Mutations in a nanobody against an Aquitalea SmpA/OmlA domain protein

The target was the lipoprotein SmpA/OmlA domain-containing protein from Aquitalea.

Target sequence: MKILLPALAGLLLSSLLQADPLPFEQFMHLHRDMSASELQQIAGKPDYVRKDPSGNGDTELYWLGDIDLPYTTVITLHQGQISQIQRSKRL

Starting nanobody, numbered sequentially along its chain: QVQLVESGGGLVQPGGSLRLSCAASRSRRVPLLMGWYRQAPGKERESVASHIVLSPPEYADSVKGRFTISRDNAKNTVYLQMNSLKPEDTAVYYCTTYDPKRDTISWGQGTQVTVSS

The two are predicted to dock like this:
């Protein structure tokens, strides 16, 4: 009756960790001009990636909030580096 | 699953205004996108306005300058202010949300807007 299948235990754990909103401890390390690879090491996989929404080569990465941590974070990359950081509650 | 409840539709004369509302409930996650679609009789459903969280709104060309989408975060509600209404705007208007984790779109039941003299 548990959700634990032996063959899936490792995959399930990895998926649960990637599903969480971006915690404040990880968020507070982000800054402008940080590289995309450093961002990925700190923040992991975003929930959604929006490529080139304004036609200037930028990429927007989204970490959505949830009921337990209701903060959404959007990181804009310009030429492979963080150019803008937005975080807001319940958006 | 998120539940969407639309309101604010009705009958209005050309040049008039209406404000549609859509309340989203029972979501564990902030929706990435909330938006409005419409379907006129005999036509395919079309996008009217959409809002991706923390991004500027986007509009169909046919409604730019006349319609405004907005959110009230405290009420978890999205609005569509429709001004300078034309008979061509007559349709059932649907509220939508997109959940990227499940790759699913949720729809409300729709609200009728009729613009007629």

All structures and outcomes described here were computed predictions, not laboratory measurements.

1. The first design carried P100Y in the nanobody's CDR3, where the proline rested against the target's Y48 and L64. It ranked lower than the starting sequence, which remained the baseline. The variant could not be placed reliably on the target, so its contacts were unknown. Perhaps tyrosine was too bulky for a spot that suited the compact proline ring.

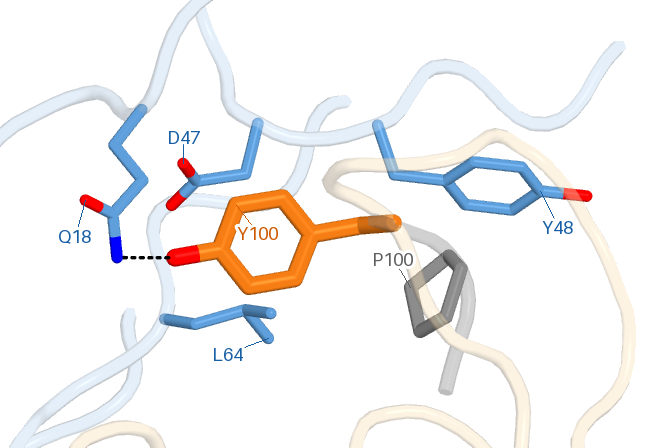
P100Y with target residues Q18, D47, Y48 and L64, showing the old side chain in gray, the new one in orange and the target's residues in blue. In every panel, a dashed line is a polar contact in that particular model; only those that persist from model to model count as bonds in the text.

2. V30E changed a CDR1 valine that touched the target's G65 and L91 and made a backbone-to-backbone hydrogen bond with G65. This design ranked far higher and became the baseline. The glutamate kept the backbone bond and the L91 contact, hydrogen-bonded to the target's T72, and lay against its R90 in a salt bridge. The binder's V53 and L54 also gained contact with R90. Pairing with this arginine probably drove the gain, outweighing any repulsion from the binder's R71, which now sat near it.

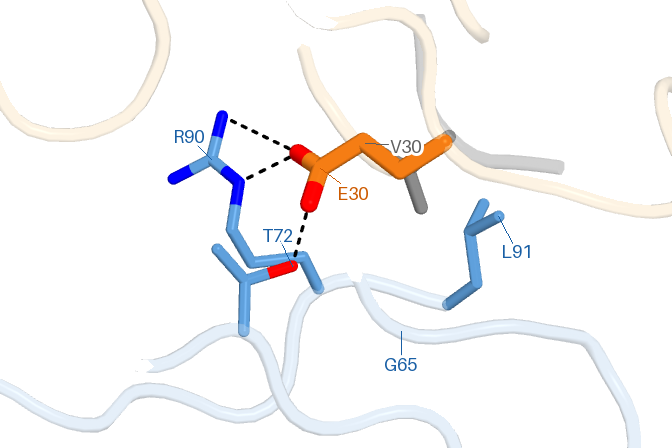
V30E with target G65, T72, R90 and L91, the old binder overlaid on the new pose.

3. Also in CDR1, R28F replaced an arginine that leaned on the target's I67 and shared a backbone hydrogen bond with it. The result was expected to be a far weaker binder than the baseline. The backbone bond survived, but the packing was lost, suggesting that a rigid ring followed this target loop less well than a long, flexible side chain.

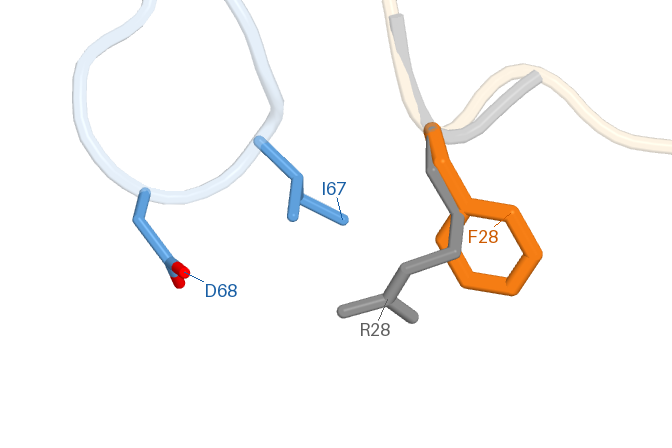
R28F beside the target's I67 and D68.

4. I52T altered a CDR2 isoleucine that sat against R50 and Y62 on the target's strands. It ranked far worse than the baseline, and no dependable pose emerged. Threonine is branched like isoleucine but smaller and more polar, so the position may have needed more nonpolar surface than it could offer.

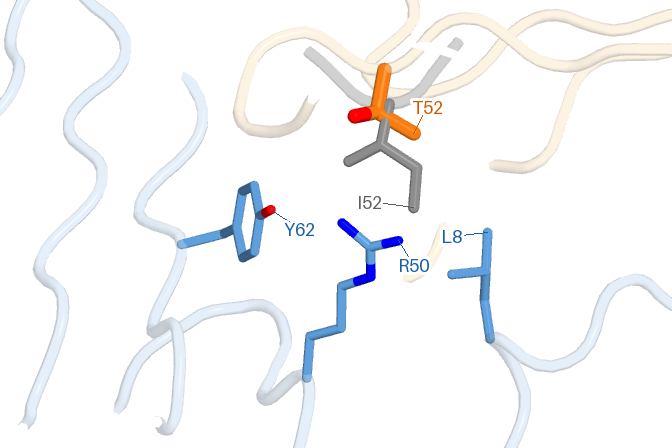
I52T with target L8, R50 and Y62, the variant overlaid on the earlier pose.

5. L33F enlarged a CDR1 leucine that had no consistent contact with the target. The mutation was predicted to impair binding severely. The phenylalanine made no lasting contact either, but the binder's E30 lost its hydrogen bond to the target's T72 and gained contact with target L64. The effect was probably indirect, with the larger ring disturbing how CDR1 sat.

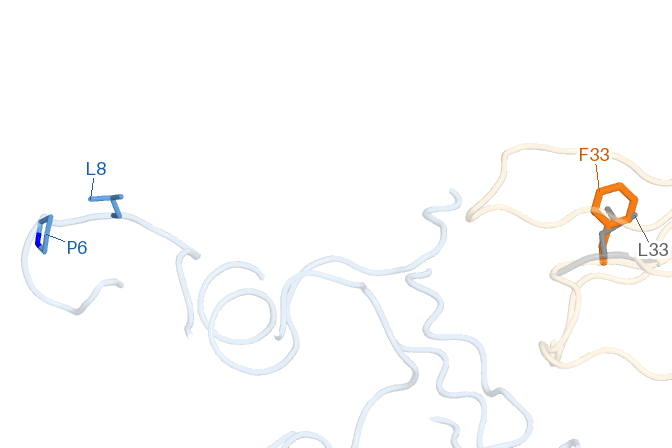
L33F with the target's P6 and L8.

6. L54P+I105L changed a CDR2 leucine that touched the target's V74, S88 and R90, along with a CDR3 isoleucine that had no regular target partner. The pair ranked far lower than the baseline. The pose shifted, and P54 met the target's E60, V74 and Q86, while L105 stayed unengaged. The binder's R28 and R29 gained polar contacts with the target loop at L64 to D66, but E30 lost its bond to target T72 and its packing on R90, and the binder's V53 left target Y62. Proline may have reshaped CDR2, although neither mutation was tested alone.

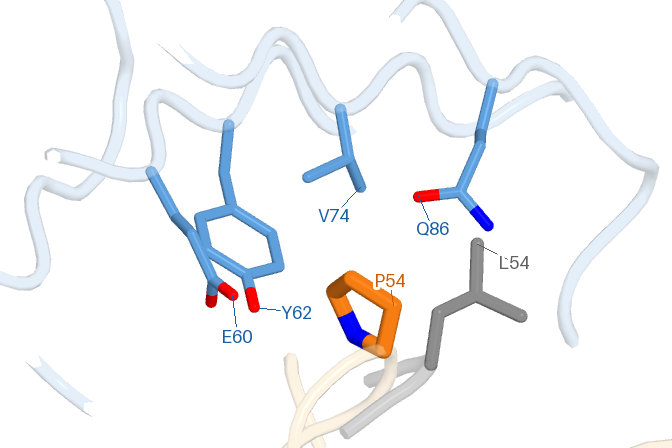
L54P with target E60, Y62, V74 and Q86, the old binder overlaid on the new pose.

7. L32N put an amide in place of the CDR1 leucine nestled among the target's Y48, Y62 and L64. This design was expected to be a much weaker binder than the baseline, and its position on the target was uncertain. Asparagine is close to leucine in size, which pointed to its polarity as a poor match for this largely hydrophobic patch.

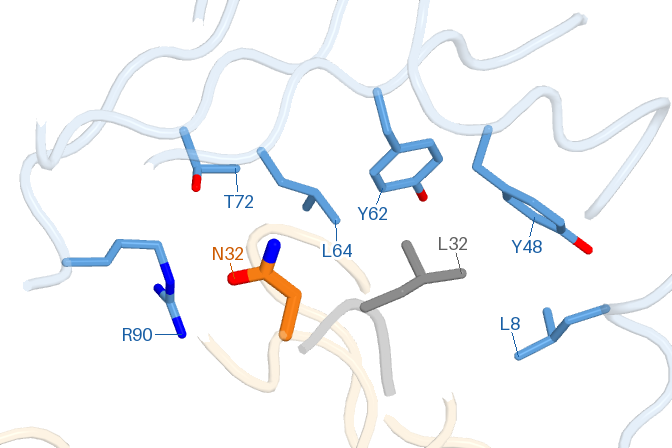
L32N among target residues including Y48, Y62 and L64, the variant overlaid on the earlier pose.

8. R28V returned to the CDR1 arginine that lay along the target's I67. It ranked worse than the baseline. Like phenylalanine, valine preserved the backbone hydrogen bond but lost the packing. Hydrophobicity alone did not seem sufficient beside I67, and arginine's reach or charge may have mattered.

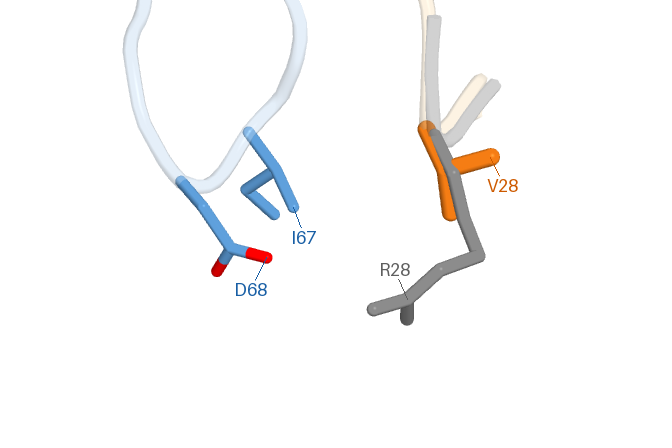
R28V beside the target's I67 and D68.

9. V53L lengthened a CDR2 valine in contact with the target's Y62, T72 and R90. The design ranked far lower than the baseline, and the modelled complex was too uncertain to interpret. Since both side chains are hydrophobic, the likely problem was shape, with too little room for leucine.

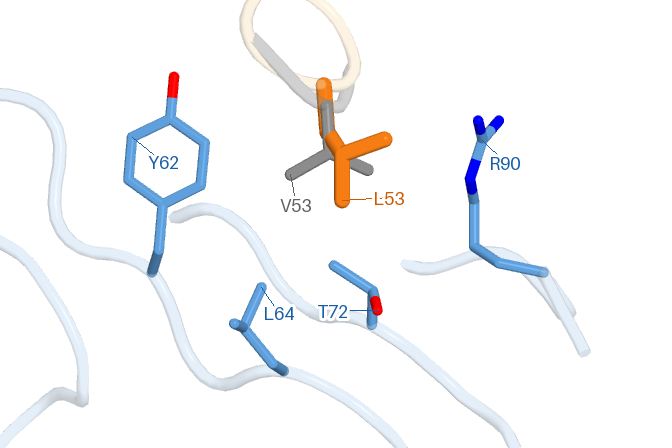
V53L with target Y62, L64, T72 and R90.

10. L54I exchanged the CDR2 leucine on the target's V74, S88 and R90 for its isomer. This was predicted to impair binding. The isoleucine kept V74 and R90, lost S88, and reached the target's T72 and Q86. Those contacts did not readily explain the decline, though branching closer to the backbone may have fitted less comfortably.

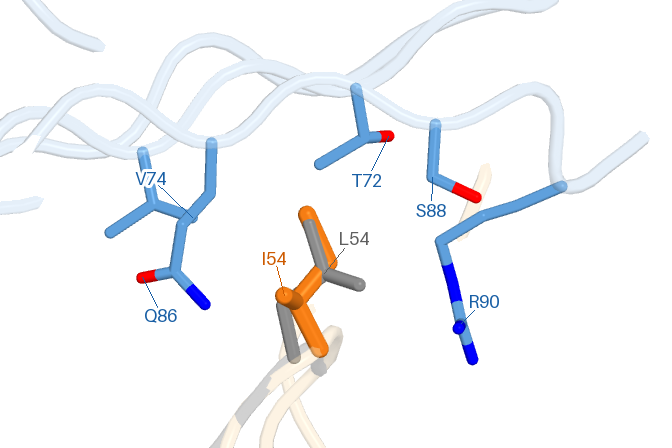
L54I with target T72, V74, Q86, S88 and R90.

11. L32F+S55L altered both the CDR1 leucine against the target's Y48, Y62 and L64 and a CDR2 serine that hydrogen-bonded to Y62. Together they ranked far worse than the baseline and gave no trustworthy pose. The ring might have crowded the patch, and leucine lacks serine's hydroxyl, but the two effects could not be separated.

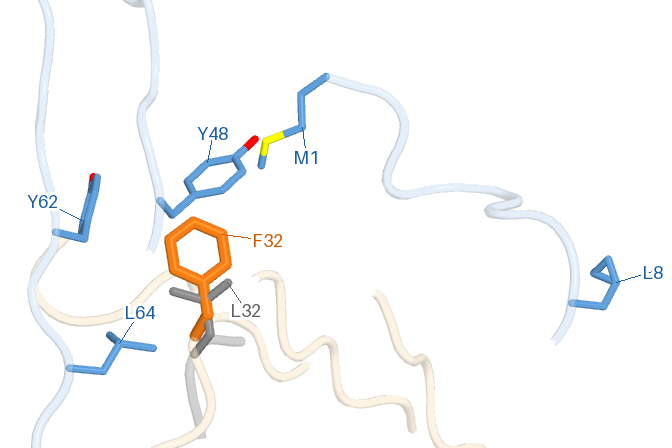
L32F with target M1, L8, Y48, Y62 and L64.

12. I52W placed tryptophan where the CDR2 isoleucine touched the target's R50 and Y62. It ranked better, so the baseline now carried V30E+I52W. The tryptophan lay against R50 and the target's Y48 rather than Y62, and the binder's L54 gained contact with target Q86. A broad aromatic ring can pack well against both arginine and tyrosine, which plausibly explained the gain and fitted the earlier result with small, polar threonine.

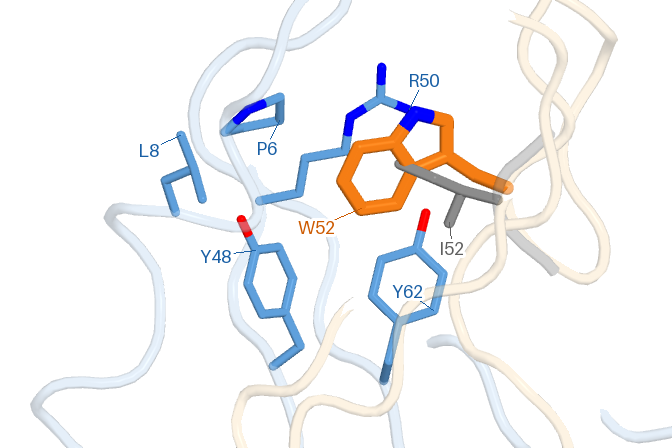
I52W among target residues including Y48, R50 and Y62.

13. L54Q changed the CDR2 leucine that by now touched the target's T72, V74, Q86, S88 and R90, with its backbone hydrogen-bonded to Q86. A far weaker binder than the new baseline was expected. The glutamine retained V74 and hydrogen-bonded to S88 and the backbone of T72, but the other packing disappeared. The target's R90 also lost its salt bridge with the binder's E30 and its contact with the binder's V53. The new hydrogen bonds apparently could not repay these losses.

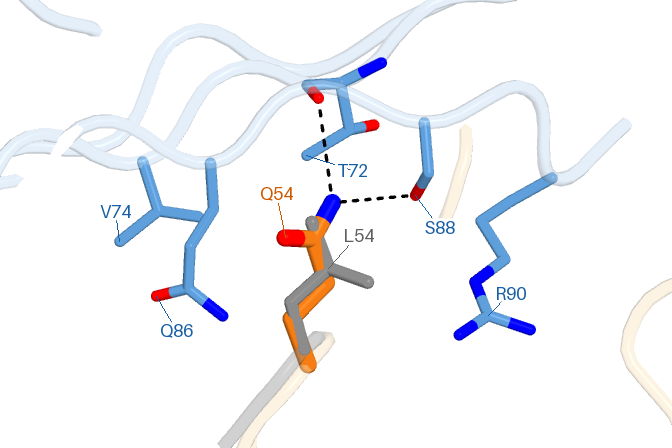
L54Q with target T72, V74, Q86, S88 and R90.

14. S50L+S55E replaced two CDR2 serines, the first without a stable target contact and the second hydrogen-bonded to the target's Y62. The design ranked about the same, and the baseline was kept. L50 remained out of steady contact, while E55 traded the Y62 bond for one to the target's Q86 and sat against the like-charged target E60. The binder's L54 lost its backbone bond to Q86, and its K101 left target A19. Gains and losses may have cancelled.

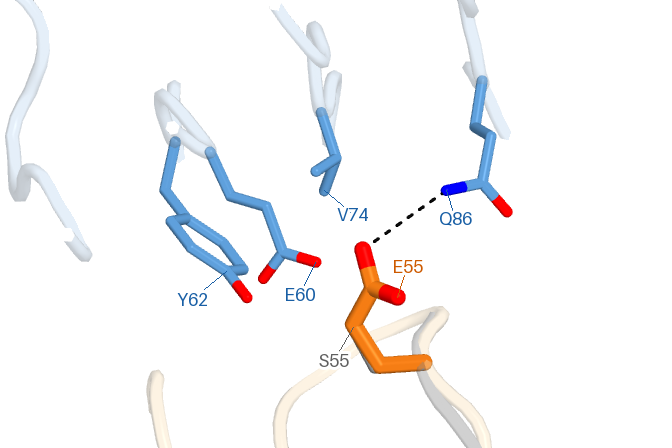
S55E with target E60, Y62, V74 and Q86.

15. E30T replaced the CDR1 glutamate that formed a salt bridge with the target's R90, touched its L91, and hydrogen-bonded to its T72 and G65. The design ranked lower than the baseline. Threonine held the backbone bond to G65 and still touched R90, but lost the salt bridge, the T72 bond and the L91 contact. The binder's K101 also parted from target A19. Taken with the original valine, this suggested that the position benefited from glutamate's charge and length.

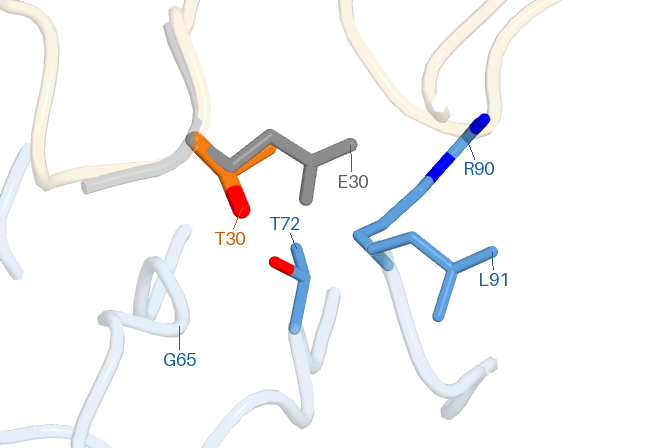
E30T with target G65, T72, R90 and L91.

16. In CDR3, Y98D substituted aspartate for a tyrosine resting on the target's Y48. It was predicted to impair binding greatly, and no clear arrangement of the complex was found. Loss of aromatic packing was one plausible cause, and adding negative charge in the region of the target's D47 was another.

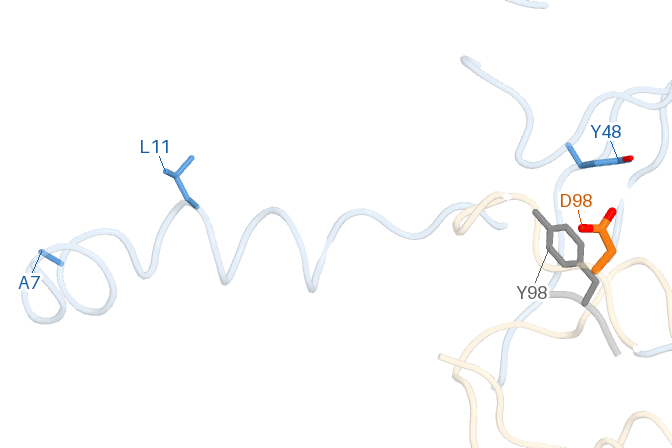
Y98D with target A7, L11 and Y48.

17. W52Q exchanged the CDR2 tryptophan against the target's Y48 and R50 for glutamine. This ranked far worse than the baseline, leaving the pose unresolved. Both polar replacements at this position had now fared poorly, consistent with a need for substantial hydrophobic surface.

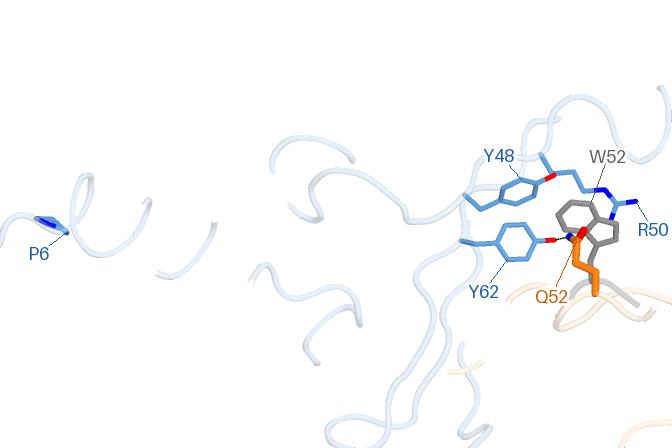
W52Q with target P6, Y48, R50 and Y62.

18. P56S+K101R changed a CDR2 proline with no persistent target contact and a CDR3 lysine that touched the target's A19 and formed a salt bridge with its D47. The design ranked higher, and both mutations joined the baseline. The backbone of S56 hydrogen-bonded to the target's R50, while R101 bonded to the backbone of A19 and switched its salt bridge to target D20. The binder's S55 added hydrogen bonds to target R50 and E60, and the binder's W52 reached target Y62. Removing proline may have let CDR2 settle closer, and arginine offers more hydrogen-bond donors than lysine, but neither mutation could be credited alone.

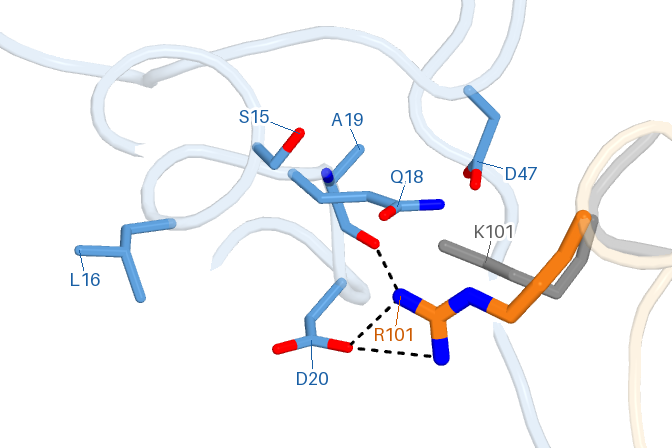
K101R among target residues including A19, D20 and D47.

19. L32G removed the CDR1 side chain that sat among the target's Y48, Y62 and L64. It ranked worse than the baseline. Glycine only grazed L64, and the pose shifted. The binder's R101 gained contacts with target D47 and L64, but its R29 left L64, and its S55 and S56 lost their bonds to target R50. Leucine probably helped seat the loops by filling this patch. The contacts did not show why glycine cost less than asparagine had against an earlier baseline.

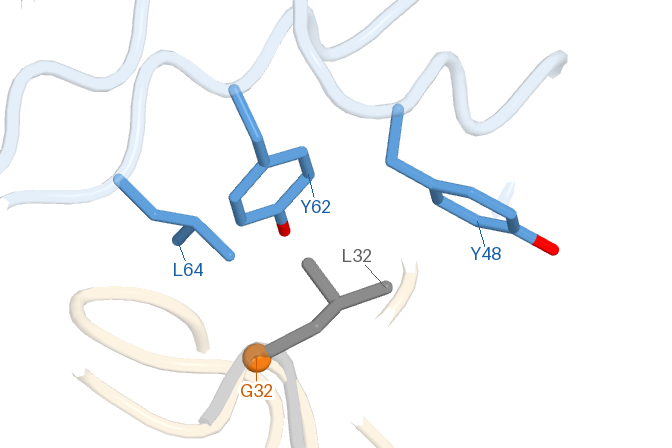
L32G with target Y48, Y62 and L64.

The best overall was design 18, which carried V30E+I52W+P56S+K101R. It ranked far higher than the starting nanobody, and its interface was predicted with confidence.

Final sequence: QVQLVESGGGLVQPGGSLRLSCAASRSRREPLLMGWYRQAPGKERESVASHWVLSSPEYADSVKGRFTISRDNAKNTVYLQMNSLKPEDTAVYYCTTYDPRRDTISWGQGTQVTVSS

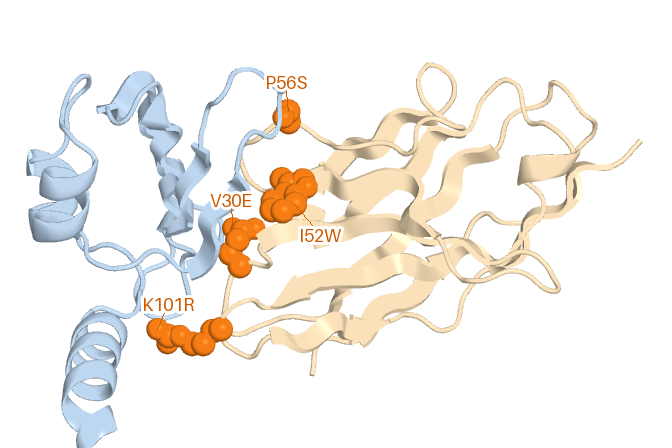
The whole final complex, with the target in pale blue, the binder in pale orange and the side chains that differ from the start as orange spheres.

The predictions favored a binder with closely fitted hydrophobic side chains over the target's strands. That meant leucine at 32 against the target's Y48, Y62 and neighboring loop residue L64, and a large aromatic at 52 against its Y48, R50 and Y62. A small valine at 53 suited the target's Y62, T72 and R90, while leucine at 54 covered the area around its V74. In CDR3, the binder's Y98 and P100 completed the packing around target Y48.

Around this center, the predictions favored specific polar partners. The clearest was glutamate at binder position 30, paired with the target's R90. Arginine was preferred at 28, and the backbones of both residues bonded to the target loop at G65 and I67. Serine at 56 and arginine at 101 were favored as a pair, engaging the target's R50 and D20 respectively. The binder's S55 bonded to target R50, E60 and Y62, and the binder's E58, which was never varied, formed a salt bridge with R50.

The changes to avoid, by the same predictions, were polar replacements at binder positions 32, 52, 54 and 98, removal of the side chain at 32, and extra bulk at 33, 53 or 100. Even conservative mutations such as V53L and L54I ranked lower, so this target appeared to want the matching shape as well as the matching chemistry.